# Side-chain swaps in a minibinder against a GST N-terminal domain-containing protein

How can a small helical protein grip a surface where hydrophobic side chains lie among charges and backbone groups that are comfortable in water? That was the problem posed by a helix and its flanking loops on the target, a GST N-terminal domain-containing protein from Alphaproteobacteria.

Target sequence: MPFNLLQNSPRRPVVRMSFEVAPRSLLYLWTPAMNLYVFETCPYCVRTRVMAGLKGLSPEIVHVEPGKIPEELKGRIDRLTVPILVDGETLIQDSTEIIRRFDKIGAPILSSYDPSGDLEDWRATFAAALNALCYPRMPHLGVPELASPQSKAFFGQMMPERIGMSFPDALAKTTELVREVEAALPGAEPYLSGDTISFDTLAALADLQSLTMVAEIDFPVQISIPFTQLMVRAGIPPFQAVAA

Starting binder sequence: MSREEREREFREEIIRVFIIFLELREENPDLAYRSFDLLWLVFKRYEGEFTEEELEEIRRLKERLR

Predicted structure:
Amino acid sequence: MPFNLLQNSPRRPVVRMSFEVAPRSLLYLWTPAMNLYVFETCPYCVRTRVMAGLKGLSPEIVHVEPGKIPEELKGRIDRLTVPILVDGETLIQDSTEIIRRFDKIGAPILSSYDPSGDLEDWRATFAAALNALCYPRMPHLGVPELASPQSKAFFGQMMPERIGMSFPDALAKTTELVREVEAALPGAEPYLSGDTISFDTLAALADLQSLTMVAEIDFPVQISIPFTQLMVRAGIPPFQAVAA
Amino acid sequence: MSREEREREFREEIIRVFIIFLELREENPDLAYRSFDLLWLVFKRYEGEFTEEELEEIRRLKERLR
Repeated sequence: MPFNLLQNSPRRPVVRMSFEVAPRSLLYLWTPAMNLYVFETCPYCVRTRVMAGLKGLSPEIVHVEPGKIPEELKGRIDRLTVPILVDGETLIQDSTEIIRRFDKIGAPILSSYDPSGDLEDWRATFAAALNALCYPRMPHLGVPELASPQSKAFFGQMMPERIGMSFPDALAKTTELVREVEAALPGAEPYLSGDTISFDTLAALADLQSLTMVAEIDFPVQISIPFTQLMVRAGIPPFQAVAA
Repeated sequence: MSREEREREFREEIIRVFIIFLELREENPDLAYRSFDLLWLVFKRYEGEFTEEELEEIRRLKERLR
């Protein structure tokens, strides 16, 4: 008999969303909601969404399109750079400061609020390969920021310059680029292990989240298991992978 | 930690995570199914590392996820 299921488990957080109607629109007038403006594919947005999820916060997620400032933000921002948090009269257009603000709500959970030099060194080893793997796949994810033909066409014209090759050429190099990323993946382990969550943890999770869109990547188990556990805790599903 | 202990811990953790997906599917099916699909690909690459007893348990968990 397989009885591994009888092991003591840590208590599971059950987030029950009560759909009992709030008594009135008056509730909305004096309890302002947090709105987080995002692209699904932006790793800096993912850092903030992971942070919100791990804190048990439920900001309203507002999906935007590149270059289209939402009407409610006109006159408040000069450029549409995501993530953007609006929390009452406060507007924050910086992922690190959004993370700090989220951690101040309730008991803080972060051991650090800035990237370590080790994290930045590690990320530099695969950043170009990550972009060359992900950008050609992003138009095929069905994400809101690339829903219109105009957004897809603009993305397809602009992003090849950023990665230094055409999307067809990048896709043709998938095997080579995957090897570069896979060689780097074990380096994520220090940020995913242990009892503490650091800024480095959020950054690593966001990059790993981006890589879930790449069907050809073989994630080592020492990475994929803690990644999956943390992202499930954060309430963030992986992308549906896209093949070259 | 010995190699054998690491391998045992890995197998137990995969099974534990699959159980979490079963529990999650009622509350957040999209999260549960997409997270399961990712980890299933990892499991299939390491399938030969599992005992027959463990494989049978995983097959039962997969059937319950349907």

Every structure and every effect on binding described here was computed, not measured.

The 66-residue binder faced the site with two helices. Helix 1 lay along the target helix from Val221 to Val232, while helix 2 also reached the target loops around Asp218 and Pro237. Each design was made from and compared with the baseline, meaning the best design so far, initially the starting binder.

## p.Glu27Lys/p.Glu57Asp

The first design reversed the charge of Glu27 in helix 1 and shortened Glu57 in helix 3. Neither had a steady target contact. The result was a large predicted loss, and the binder could not be placed reliably. The contacts did not explain this, and neither swap could be singled out.

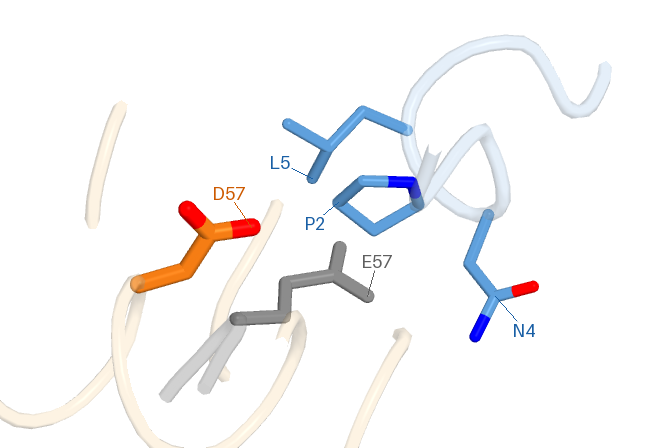
Close-up of p.Glu57Asp laid onto the baseline pose, with the old side chain gray, the new one orange, and target Pro2, Asn4 and Leu5 blue. Here and below, any dashes link polar atoms that lie close in one sampled model; a bond that most other predictions lack is treated as absent in the text.

## p.Arg45Val

Valine replaced Arg45, a helix 2 residue that lay against target Asp218 and formed a salt bridge with it. The modelled interface deteriorated sharply, leaving no dependable pose. A short, neutral side chain presumably could not replace that charge pairing.

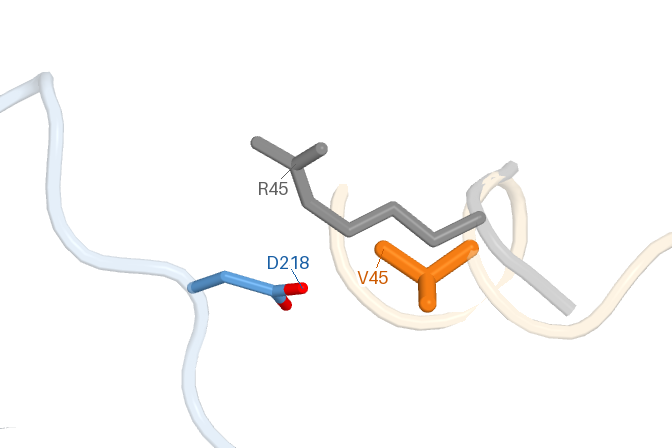
The p.Arg45Val swap on the baseline pose, with target Asp218.

## p.Ile14Tyr/p.Leu31Tyr

Two aliphatic residues became tyrosines: Ile14 in helix 1, which touched target Ile225, and Leu31 in helix 2, which nestled among target Val232, Gly235, Ile236 and Pro237. Together the swaps were expected to hurt badly. Placement became uncertain, perhaps because one or both rings crowded a close-fitting contact.

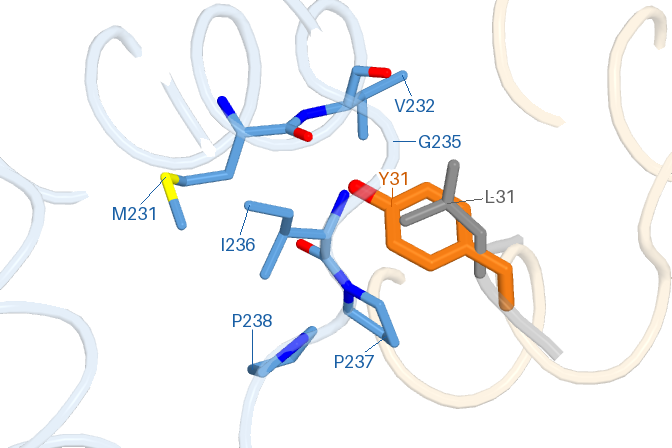
The p.Leu31Tyr swap on the baseline pose, amid target Val232, Gly235, Ile236 and Pro237.

## p.Asp30Leu

Asp30, early in helix 2, only grazed target Pro237 before its swap to leucine. A predicted loss followed, with no reliable pose. Leucine's shape may have suited this edge poorly, though so faint a contact explained little.

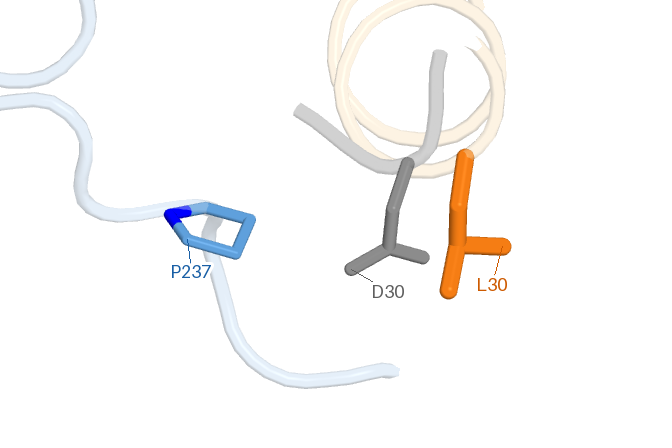
The p.Asp30Leu swap over the baseline pose, beside target Pro237.

## p.Leu31Glu

This design changed Leu31 alone, putting glutamate where leucine had met target Val232 and the Gly235–Pro237 loop. The predicted loss was large. No convincing complex emerged, probably because burying a carboxylate against nonpolar groups strips away its water without compensation.

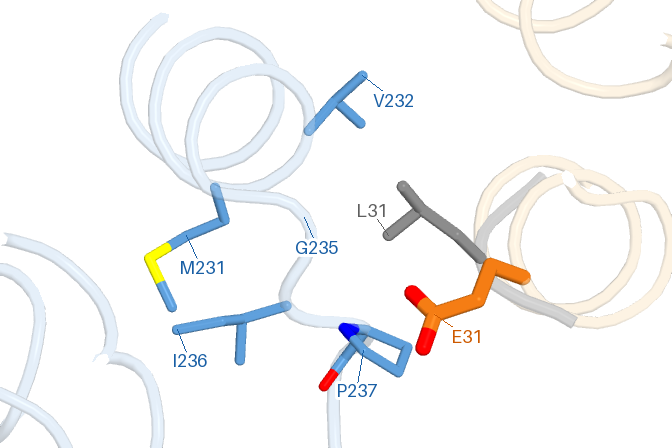
The p.Leu31Glu swap on the baseline pose, with target Met231, Val232 and Gly235–Pro237.

## p.Glu27Val/p.Arg34Val

Valines replaced both Glu27, which had no lasting target partner, and Arg34 of helix 2, which rested on target Pro237 and Pro238 and hydrogen-bonded to the latter's backbone. The modelled interface deteriorated greatly, and the pose became doubtful. Losing arginine's contacts was a plausible cause, although this pair did not isolate it.

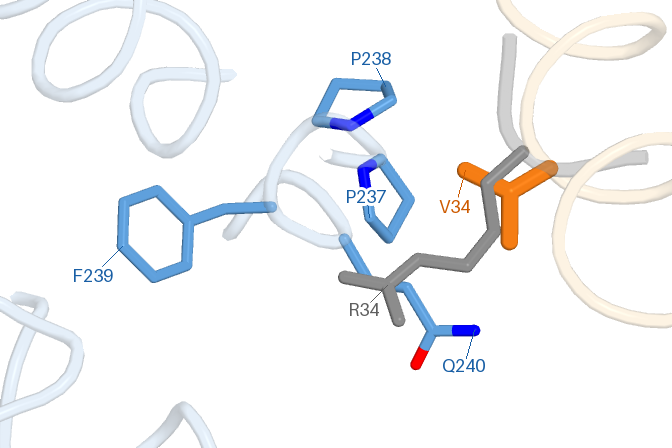
The p.Arg34Val swap over the baseline pose, with target Pro237 through Gln240.

## p.Leu24Phe

In helix 1, Leu24, which brushed target Val232, became phenylalanine. This was expected to hurt considerably. The new contacts could not be established, but a rigid ring may have needed more room than the position offered.

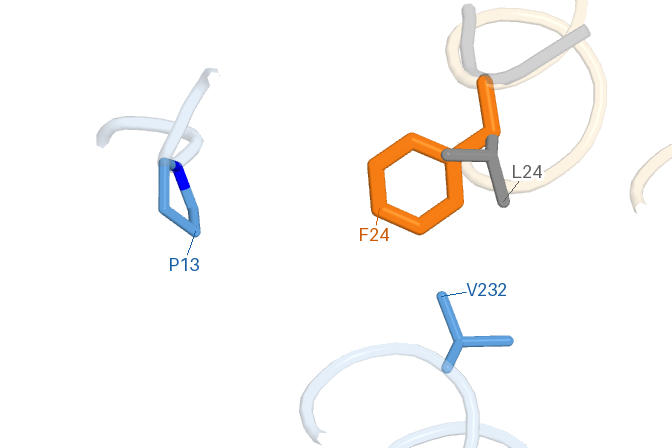
The p.Leu24Phe swap on the baseline pose, near target Pro13 and Val232.

## p.Asp30Phe

Phenylalanine next took the place of Asp30, at the fringe of target Pro237. It brought a large predicted loss and no trustworthy pose. Since leucine had cost less, increasing bulk seemed a likely problem here.

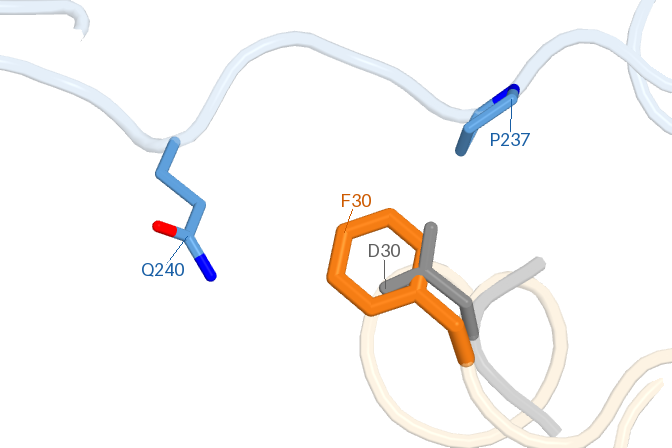
The p.Asp30Phe swap over the baseline pose, with target Pro237 and Gln240.

## p.Ser35Asp

Ser35 of helix 2, lightly touching target Thr228, Val232 and Pro238, was swapped for aspartate. The modelled interface deteriorated severely, with the binder's position unresolved. A small, neutral residue probably fitted this largely nonpolar space better than a charged one.

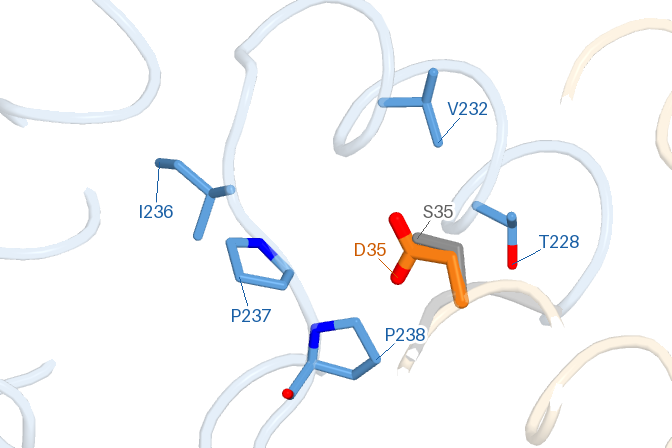
The p.Ser35Asp swap on the baseline pose, among target Thr228, Val232 and Ile236–Pro238.

## p.Arg34Leu

Here Arg34, which spanned target Pro237 and Pro238, became leucine with no accompanying swap. A large loss was predicted, and no clear pose remained. Leucine offered hydrocarbon surface but lacked arginine's reach and hydrogen-bond donors, either of which may have mattered.

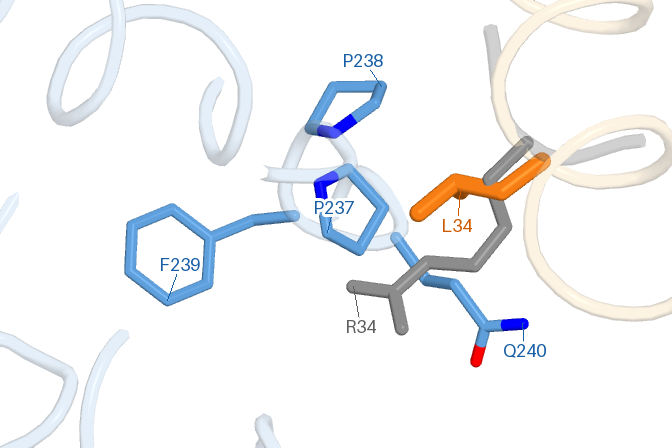
The p.Arg34Leu swap over the baseline pose, with target Pro237 through Gln240.

## p.Leu31Lys

Lysine was tried in place of Leu31, against target Val232 and the adjoining loop. It was expected to hurt greatly, and the complex could not be modelled reliably. With both charges faring poorly, the likely difficulty was burying any charge there.

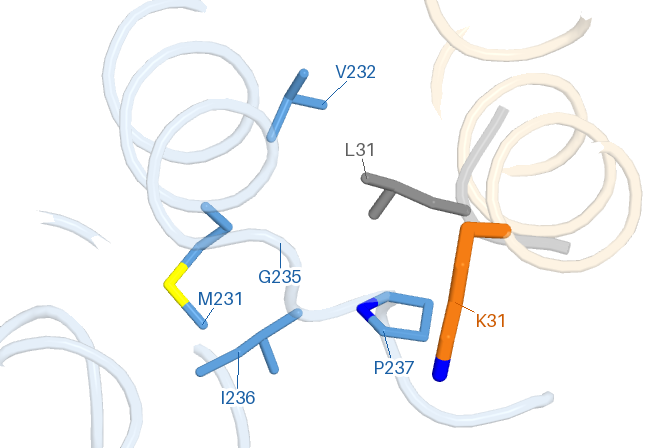
The p.Leu31Lys swap on the baseline pose, with target Met231, Val232 and Gly235–Pro237.

## p.Tyr46Arg

Tyr46, late in helix 2, leaned on target Val221 and was swapped for arginine. This gave a large predicted gain, and the design became the baseline.

Arg46 kept the contact with target Val221 while adding a salt bridge to target Asp218 and a hydrogen bond to the backbone of target Phe219. The pose shifted: binder Arg45 gained hydrogen bonds to the target backbone at Ala215 and Ile217, binder Leu38 reached target Thr212, and binder Val42 left target Val221. An acidic loop with available carbonyls probably suited arginine's positive, hydrogen-donating tip.

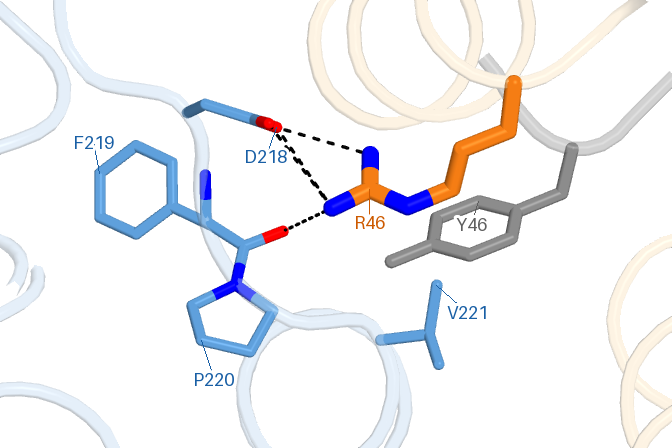
The p.Tyr46Arg swap, with target Asp218, Phe219, Pro220 and Val221.

## p.Leu24Val/p.Leu39Phe

Leu24, which skimmed target Val232, became valine, while Leu39 in helix 2, which contacted target Ser224 and Thr228, became phenylalanine. The modelled interface improved, and both swaps were carried forward.

Val24 now pressed against target Val232, and Phe39 against target Ser224 and Ile225. Binder Val17, Ile20 and Val42 picked up target Thr228, Val232 and Val221, respectively, although binder Leu38 lost target Phe227. The binder seemingly settled more snugly along the target helix, but neither swap could be credited alone.

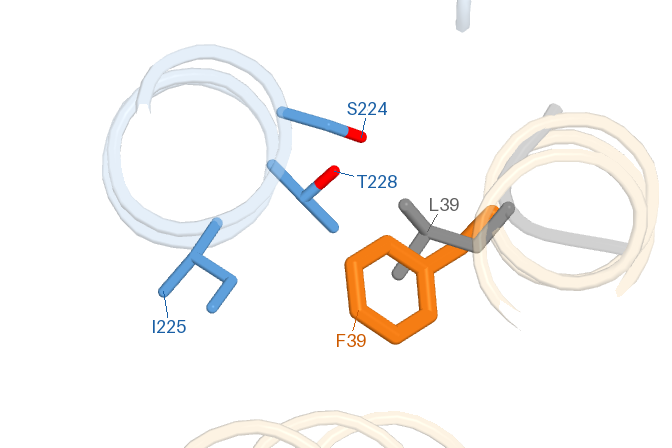
The p.Leu39Phe swap, with target Ser224, Ile225 and Thr228.

## p.Val24Ala

Val24, resting on target Val232, was trimmed to alanine. The modelled interface was essentially unchanged, so the baseline kept valine. Alanine scarcely reached target Val232, suggesting that this particular contact contributed little.

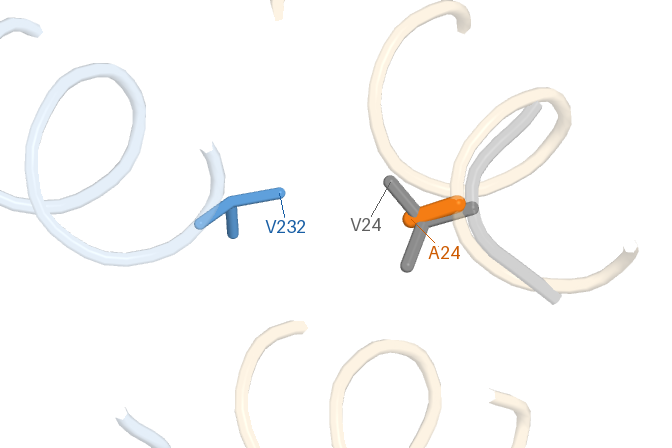
The p.Val24Ala swap, beside target Val232.

## p.Leu31Asp

Aspartate replaced Leu31, which still sat against target Val232 and Gly235–Pro237. The outcome was a large predicted loss, without a credible pose. Although branched like leucine, aspartate probably paid the same price for shedding water as the other charged replacements.

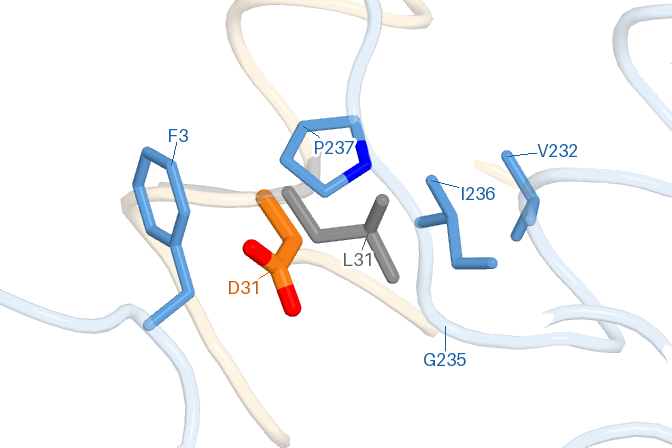
The p.Leu31Asp swap on the baseline pose, with target Phe3, Val232 and Gly235–Pro237.

## p.Phe21Tyr

This swap added a hydroxyl to Phe21, the helix 1 ring lying on target Thr228. It was expected to hurt substantially, and the binding arrangement became uncertain. The hydroxyl may have lacked space or a hydrogen-bond partner, though the contacts did not settle this.

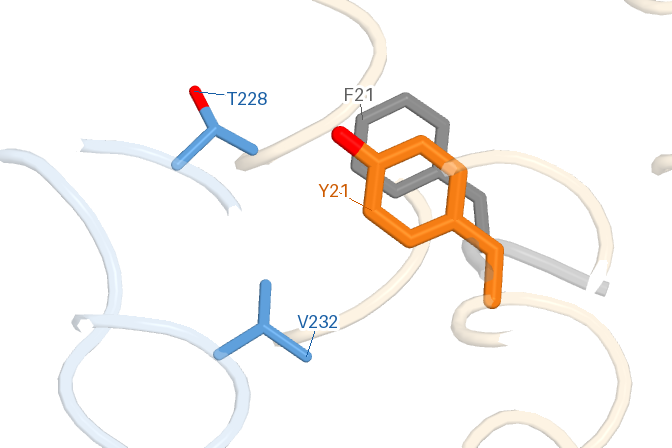
The p.Phe21Tyr swap, with target Thr228 and Val232.

## p.Arg34Trp

Arg34, still lying across target Pro237 and Pro238 and bonded to the latter's backbone, became tryptophan. The modelled interface deteriorated steeply and lacked a dependable pose. Aromatic rings often stack well on proline, but this loop apparently preferred a long, flexible, polar side chain.

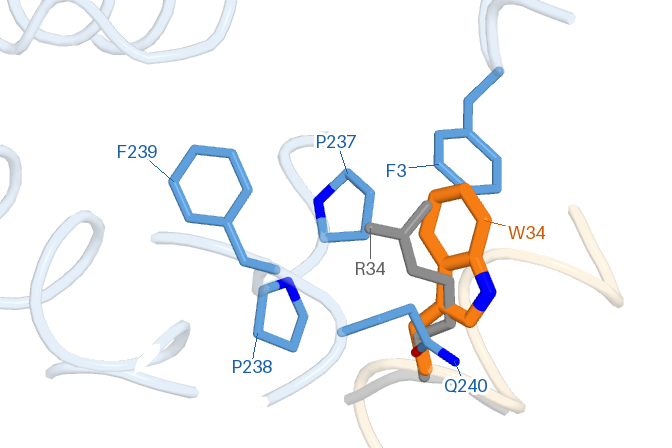
The p.Arg34Trp swap over the baseline pose, with target Phe3 and Pro237 through Gln240.

## p.Asp30Val

Asp30, which had no steady target contact in this baseline, was swapped for valine. The swap was expected to help and was kept.

Val30 sat against target Pro237, and binder Arg34 gained contact with target Gln240. Compact valine may have covered the proline where longer side chains fitted poorly. However, leucine and phenylalanine had been tried on an earlier baseline, so size was not the only difference.

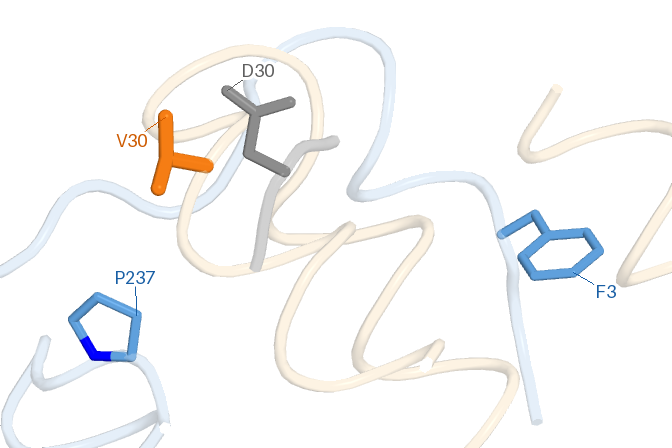
The p.Asp30Val swap, with target Phe3 and Pro237.

## The best design: p.Leu24Val/p.Asp30Val/p.Leu39Phe/p.Tyr46Arg

The best design combined these four swaps, giving a large predicted gain over the start and a confidently modelled interface.

Final binder sequence: MSREEREREFREEIIRVFIIFLEVREENPVLAYRSFDLFWLVFKRREGEFTEEELEEIRRLKERLR

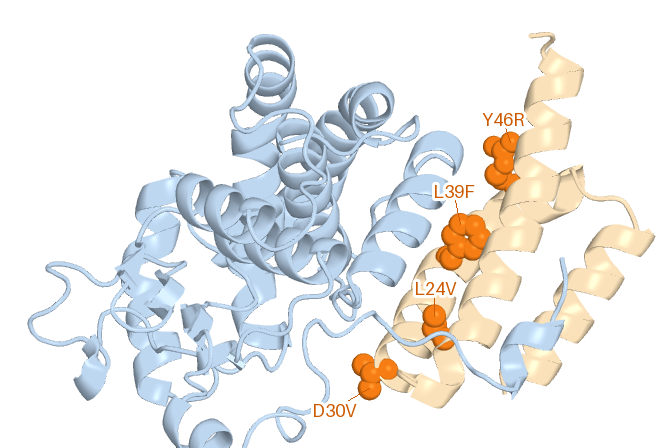
The whole final complex, with the target pale blue, the binder pale orange, and side chains differing from the start as orange spheres.

## What this target wanted from a binder

The predictions favored a hydrophobic middle with arginines facing the target loops on either side. Near target Asp218, they preferred arginine at both binder positions 45 and 46, although in the final model only Arg45 held that salt bridge, while Arg46 lay on target Val221. At the loop containing target Pro237, they favored compact Val30, nonpolar Leu31 and long, flexible Arg34.

Between these ends, binder Phe10, Ile14, Val17, Ile20, Phe21, Phe39 and Val42 covered the target helix, with binder Leu38 alongside, though most were never varied alone. Position 24 accepted valine or alanine about equally.

The predictions argued against charge at binder position 31, aspartate at 35, phenylalanine at 24, leucine or phenylalanine at 30, a hydroxyl on Phe21, and hydrophobic replacements for Arg34 or Arg45.